Nanobody design against an ArnR1-like winged helix-turn-helix domain

The site on this ArnR1-like winged helix-turn-helix domain-containing protein from Nitrososphaeria posed a mixed chemical problem. Loops, strands and helices placed asparagines, a glutamine and lysines beside proline and aliphatic side chains, so a binder had to cover nonpolar surface without stranding polar groups. All structures and outcomes here were computed, and none was measured at the bench.

Target: MAAVIRSQRSESKVKAKGYRTHYDCVYDALLYLKNQPIPLTKYRISTNKHTLTSLLSNQFIKPVTNKNLILNSEYTDVPHYTISPKGIEYIKRYESLKQLFTD

Starting nanobody: QVQLVEYGGGSVQAGGYLRLSCVASGSSISNYNMGWYRQAPGKERELVASIGRLGIANYADSVKGRFTISRDNAKNTVYLQMNSLKPEDTAVYYCAAWNPLDPDFAYWGQGTQVTVSS

This is the structural model for those sequences.
């Protein structure tokens, strides 16, 4: 797992085991979205604002407007998203990196 | 090319149950997202339930807790268990399959009528 040195870290920050990095959160959101049969709204993809901003700004997710894929008609004017080709590539690279620790 | 055929429709009293089957041929459904749609007379077709390749299901609010979608890839079949049926569930039910990477194109069954009497 990549250790992230953040600007707010005072050079000696110790992370508790089991905490999720930003990269882990992005992976979890993308895998969840990839495995859904339908597009989801932002809130359903992740409740973490930092993760959502990263997904959108990096174009790991893309908007979908096909109303046939939207549950409940009252949500047709809210943006729904599916994974983009770049999002799929992120998953592949993340899994490849993790594989190094089990070989 | 996937062909879909729905079975199990019919007439039941309110509070009853039905189990719909959607049998696919031509290709394996293992790589497809699957869904059940319904269309009542004079209404637009609506998504009722969907199920992904790994079995993740989503339901319209109007059917949550009453309907269950499932898939059996070995039998190339998708099911819709409909419990606690209401007259407003009366519709033609359609099975659909779509590729996750091309969700705007779907294969459709011919539909099966479900009629719920009060």
């Amino acid at each position: 797992m990549a250790a992230v040195i953040r600007s707010q870290r005072s050079e000696s920050k110790v992370k508790a085991k089991g905490y999720r990095t930003h990269y882990d959160c992005v992976y979890d959101a993308l895998l969840y979205l990839k495995n859904q049969p339908i597009p989801l709204t932002k809130y359903r993809i992740s409740t973490n604002k930092h993760t959502l901003t990263s997904l959108l700004s990096n174009q790991f997710i893309k908007p979908v407007t096909n109303k046939n894929l939207i549950l409940n008609s009252e949500y047709t004017d809210v943006p729904h998203y599916t994974i983009s080709p770049k999002g799929i590539e992120y998953i592949k690279r993340y899994e490849s990196l993790k594989q190094l620790f089990t070989d | 090319q996937v062909q879909l055929v729905e079975y199990g429709g019919g007439s039941v009293q309110a509070g009853g149950y039905l189990r719909l089957s959607c049998v696919a041929s031509g290709s394996s459904i293992s790589n497809y997202n699957m869904g059940w749609y319904r269309q009542a007379p004079g209404k637009e077709r609506e998504l009722v339930a969907s199920i992904g390749r790994l079995g993740i299901a989503n339901y319209a609010d109007s059917v949550k807790g009453r309907f269950t979608i499932s898939r059996d890839n070995a039998k190339n079949t998708v099911y819709l268990q409909m419990n606690s049926l209401k007259p407003e569930d009366t519709a033609v039910y359609y099975c659909a399959a779509w590729n996750p990477l091309d969700p705007d194109f779907a294969y459709w069954g011919q539909g099966t009528q479900v009629t719920v009497s009060s």

Numbering ran sequentially along each chain, with no antibody scheme. Residues belong to the binder unless labelled as the target's. Each mutant was built from and compared with the current lead, initially the starting nanobody.

Mutant 1. N33->F in CDR1 was paired with S50->L in CDR2. Both original residues lay against target P37, and N33 hydrogen-bonded to its backbone. Predicted binding was far worse, and no reliable complex emerged. Two larger side chains may have crowded the proline.

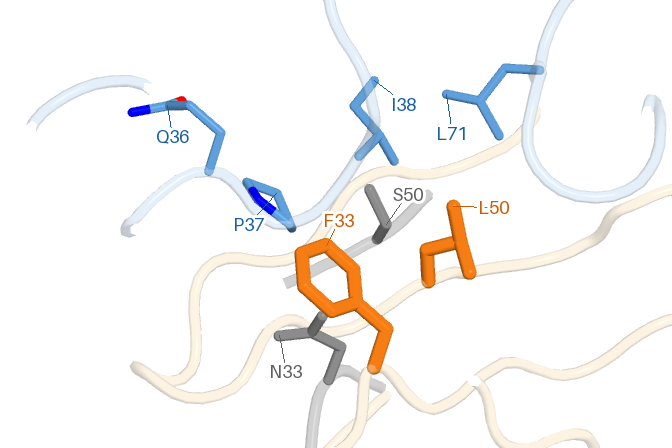
N33->F and S50->L near target Q36, P37 and I38, with old side chains gray, new ones orange and target residues blue. Throughout, dashed lines are the polar contacts of just the one model drawn; the text goes by what most predictions agree on, which may be fewer bonds.

Mutant 2. N33->D came with I51->S, at a CDR2 position that only grazed target P37. The modelled interaction became much weaker, leaving no trustworthy pose. Aspartate cannot donate asparagine's side-chain hydrogen bond, though losing isoleucine could also have loosened the nanobody's core.

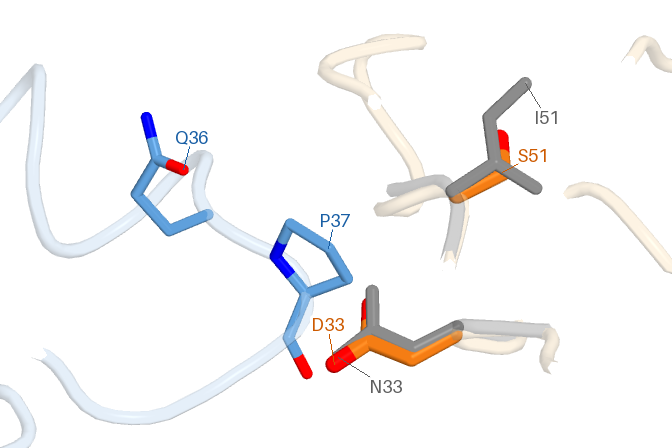
N33->D and I51->S, overlaid on the lead's pose, near target Q36 and P37.

Mutant 3. N58->S altered a CDR2 residue that hydrogen-bonded to target Q36 and touched target I38, while A106->L altered a CDR3 residue with no consistent contact. This mutant was predicted to bind better and became the current lead. S58 kept only the I38 contact, L106 reached target L69, and W108 met target N68. The backbones of L101 and P103 bonded to target K62 and N66, respectively. Better CDR3 packing plausibly outweighed the hydrogen bonds lost at N33, position 58 and D61.

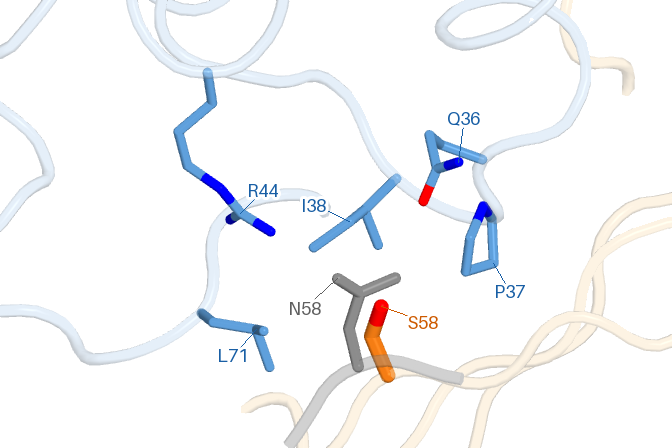
N58->S near target Q36, P37 and I38.

Mutant 4. G52->M and R53->D changed CDR2 residues that brushed target P37 and K34, respectively. The pair was expected to hurt badly, and the binder could not be placed with confidence. Aspartate might have complemented the lysine, but methionine may not have fitted in glycine's space.

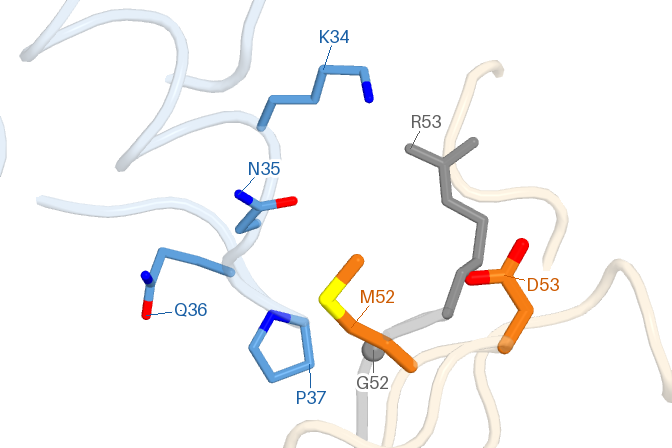
G52->M and R53->D near target K34, N35 and P37.

Mutant 5. Y59->R replaced a CDR2 residue marginally touching target L71, and D104->S a CDR3 residue whose backbone bonded to target N66. Predicted binding was about the same, so the lead stayed. Both contacts survived, and N33 regained its hydrogen bond. A backbone bond can outlast a side-chain swap, which probably explained the tolerance at 104.

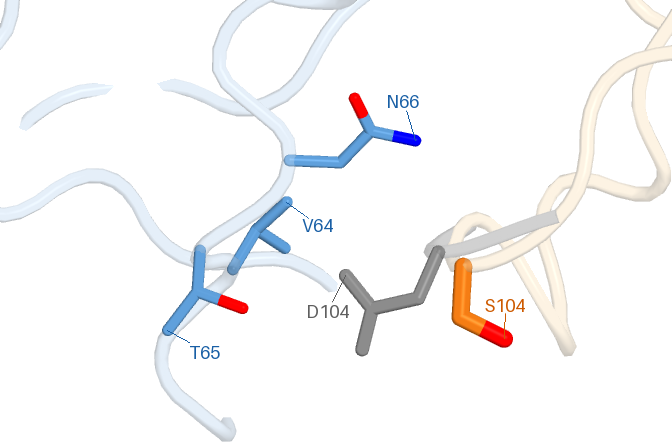
D104->S near target V64, T65 and N66.

Mutant 6. L54->V shortened a CDR2 residue resting on target N35, and P100->V replaced a CDR3 residue skimming target T82. The modelled interaction got stronger, and both mutations were carried forward. V54 still met N35, V100 lightly touched target T82 and I83, and D61 recovered its backbone bond to target N72. However, P103 left target L69, and R53 neared the like-charged target K34. Removing proline may have let CDR3 settle, but the contacts offered no clear explanation.

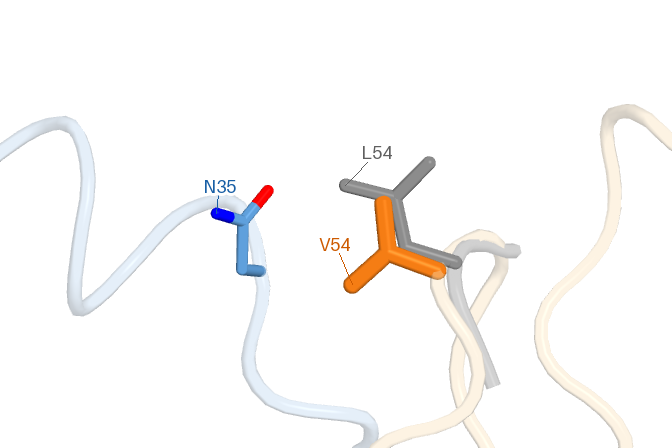
L54->V beside target N35.

Mutant 7. N33->H and R53->K changed residues lying against target P37 and near target K34, respectively. The result was predicted to bind worse and was dropped. H33 still touched P37, while K53 made no lasting contact. As with phenylalanine and aspartate, histidine may have fitted position 33 less well than asparagine, though none was tested alone.

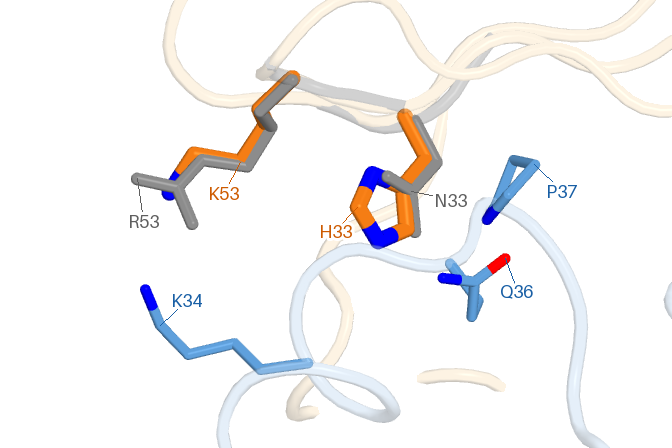
N33->H and R53->K near target K34, Q36 and P37.

Mutant 8. A57->M changed a CDR2 residue grazing target P37. L101->Y changed a CDR3 residue that covered target P85 and I88 and bonded through its backbone to target K62. Together they were predicted to be harmless, without displacing the lead. M57 had no stable contact, and Y101 kept only I88. New hydrogen bonds from R53 to target K34 and N35 may have offset the losses, which included backbone bonds at D61 and P103.

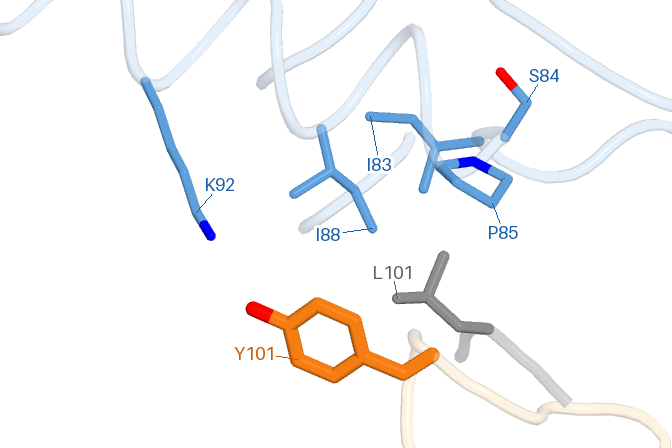
L101->Y near target P85 and I88.

Mutant 9. S58->V revisited the residue against target I38, alongside N99->L at a CDR3 position with no regular contact. The pair was expected to help, and this mutant took over as the current lead. V58 spanned target P37, I38 and L71, while L99 stayed off the interface. Valine's fit to this nonpolar patch was the likelier cause, although an indirect effect of L99 remained possible.

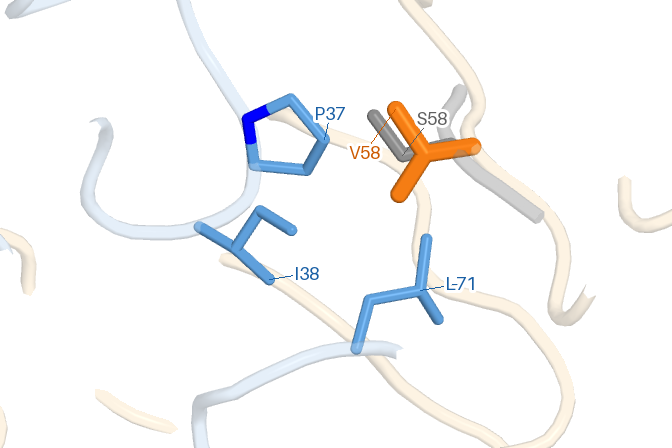
S58->V near target P37, I38 and L71.

Mutant 10. S50->V and L101->F changed residues resting on target P37 and on target P85 and I88, respectively. Predicted binding fell sharply. The pose shifted: V50 touched target P37 and I38, V58 lost P37, and F101 had no persistent contact. Since tyrosine had been tolerated at 101, ring size alone was an unlikely cause; branching at 50 may have displaced V58.

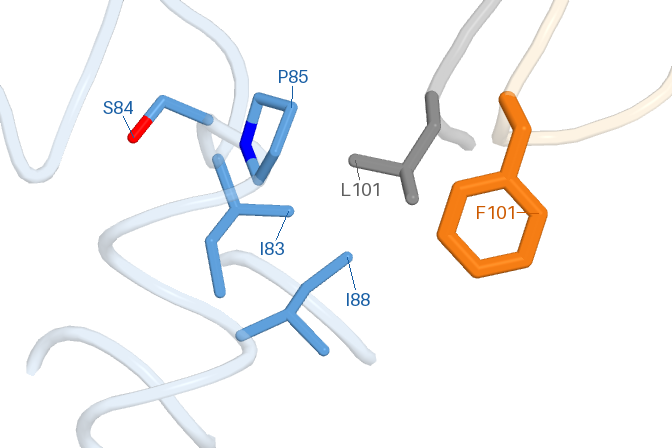
L101->F near target P85 and I88.

Mutant 11. G52->S added a side chain where glycine skimmed target N35 and P37, and L101->P replaced the leucine on target P85 and I88. The modelled interaction weakened, and neither was kept. S52 bonded to the N35 backbone and pressed on P37, but N33 and S50 lost their packing there. P101 gained a backbone bond to target K62 yet gave up P85. The new hydrogen bonds apparently did not repay the lost packing.

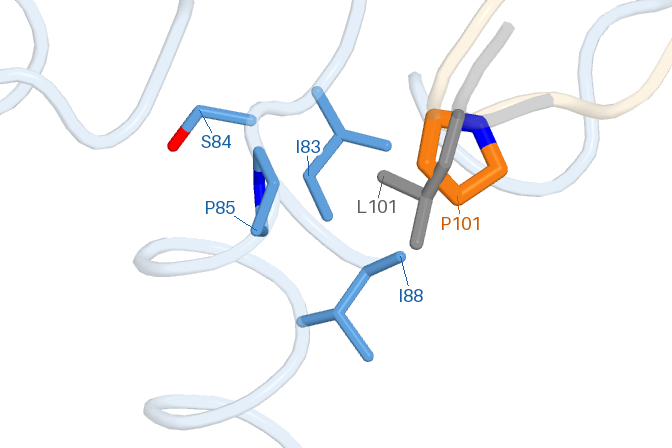
L101->P near target P85 and I88.

Mutant 12. V58->Q replaced the valine spanning target P37, I38 and L71, and V100->R the one lightly touching target K34, T82 and I83. This combination was predicted to be very harmful, and it yielded no dependable pose. Glutamine probably suited the nonpolar patch poorly, and arginine may have been repelled by K34.

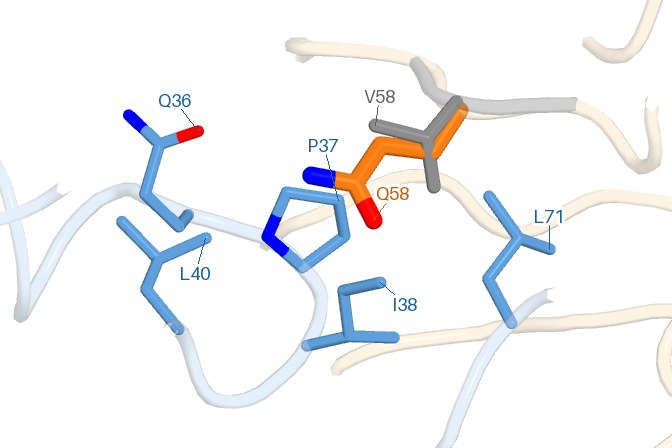
V58->Q, overlaid on the lead's pose, near target P37, I38 and L71.

Mutant 13. S50->M and R53->W changed residues lying on target P37 and K34, respectively. Predicted binding held level, and the lead was retained. M50 reached target I38 as well, W53 stayed against K34 and bonded to its backbone, and W98 bonded to the P37 backbone. Flexible methionine may have adapted to the space, or removing the charge repulsion may have masked a cost.

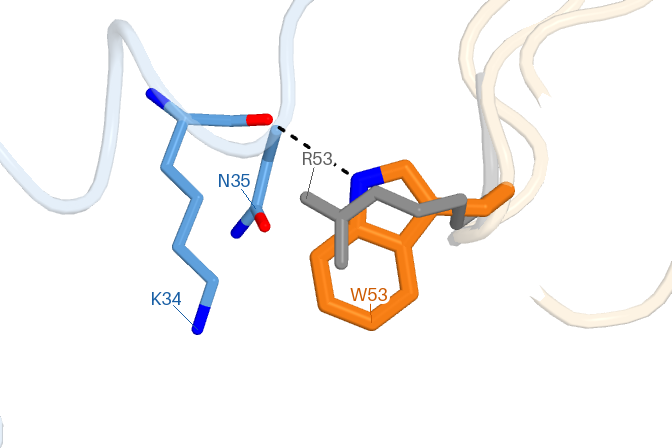
R53->W near target K34 and N35.

Mutant 14. S50->L, again beside target P37, was combined with W98->I at a CDR3 residue touching target L69. The mutant was predicted to bind far worse. L50 met target P37 and I38, I98 kept L69, and the backbone bond to target N66 moved from P103 to D104. These contacts hardly explained the drop; branched leucine may have fitted badly, or tryptophan's bulk may have supported CDR3.

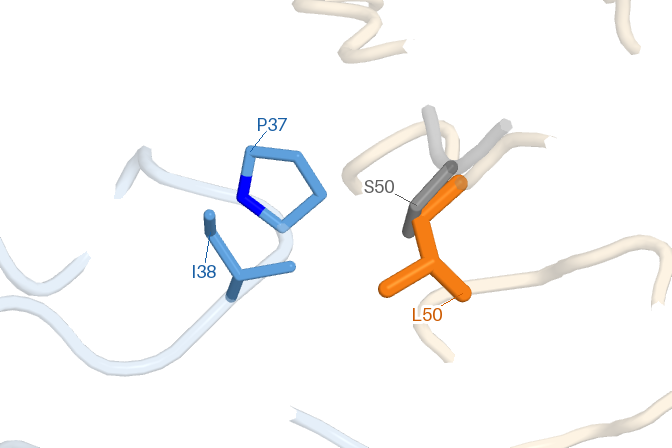
S50->L near target P37 and I38.

Mutant 15. I56->R changed a CDR2 residue covering target N35 and P37, and L101->T the leucine on target P85 and I88. These were expected to hurt, so the lead stood. R56 kept P37 and traded N35 for a hydrogen bond to target Q36. T101 retained both partners, and new backbone bonds formed elsewhere, although P103 lost its own. The polar replacements possibly buried less nonpolar surface.

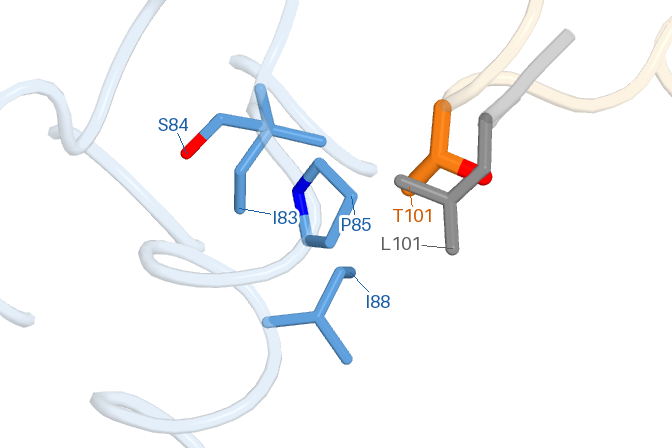
L101->T near target P85 and I88.

Mutant 16. L101->G removed the side chain on target P85 and I88, while L106->I reshaped the one on target L69. The modelled interaction got weaker, and both were discarded. I106 kept L69, but G101 made only a backbone bond to target K62. Uncovering P85 and I88 was the likely cost, despite extra packing by P103.

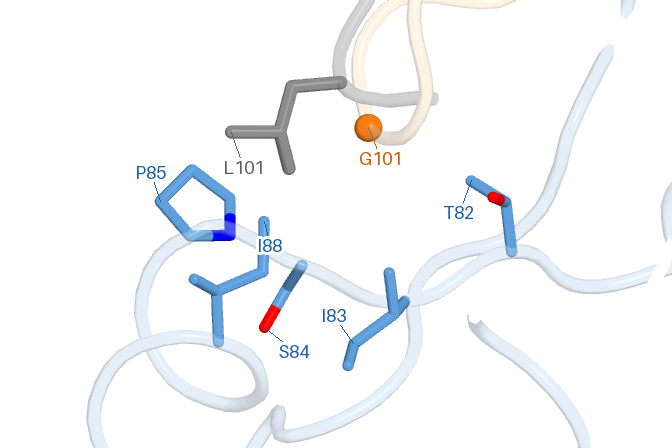
L101->G near target P85 and I88.

Mutant 17. S50->H and V100->T changed the serine on target P37 and the valine grazing target K34, T82 and I83. A large loss of binding was predicted. H50 bonded to the P37 backbone and touched target I38, N33 lost P37, and T100 kept valine's light contacts. The rigid ring may have pushed N33 aside.

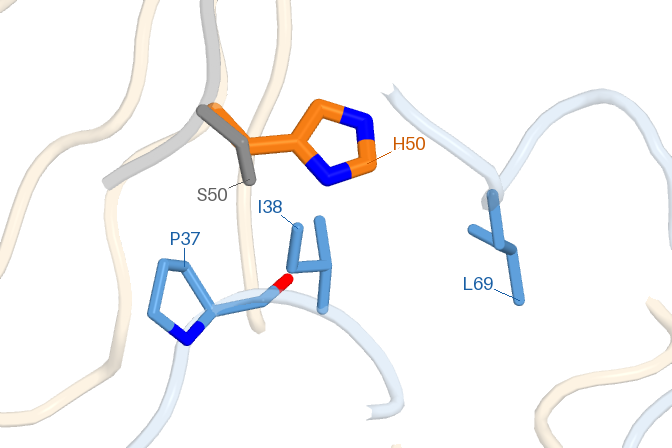
S50->H near target P37, I38 and L69.

The best design overall was mutant 9, predicted to bind far better than the start, with a confidently modelled interface. Its net mutations were L54->V, N58->V, N99->L, P100->V and A106->L.

Final nanobody: QVQLVEYGGGSVQAGGYLRLSCVASGSSISNYNMGWYRQAPGKERELVASIGRVGIAVYADSVKGRFTISRDNAKNTVYLQMNSLKPEDTAVYYCAAWLVLDPDFLYWGQGTQVTVSS

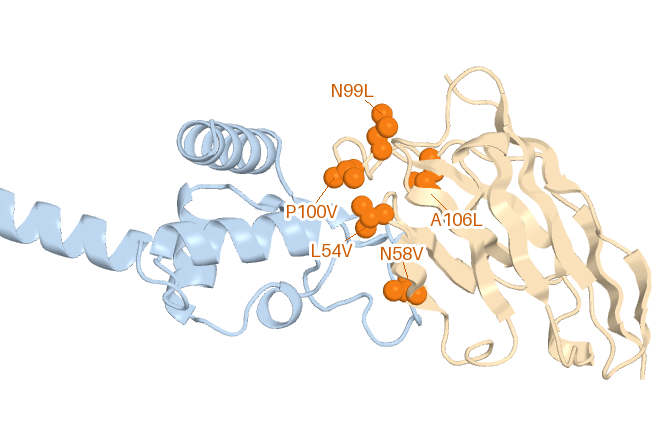
The whole final complex, with the target pale blue, the binder pale orange and side chains that differ from the start as orange spheres.

The predictions favored aliphatic side chains over the target's nonpolar patches: V58 on target P37, I38 and L71, L106 beside W98 on target L69, and L101 on target P85 and I88. V54 and I56 covered target N35, and framework L47 added to the packing on target L71. Y37 and the P103 backbone supplied hydrogen bonds to target N68 and N66, respectively.

Around target P37, the predictions favored keeping N33, S50 and G52 small. They argued against branched or ring side chains at 50, where only flexible methionine was tolerated, against polar replacements at 56, 58 and 100, and against shrinking L101. Extra hydrogen bonds did not reliably improve predicted binding. Because every mutant carried two mutations, each single-position preference remained an inference.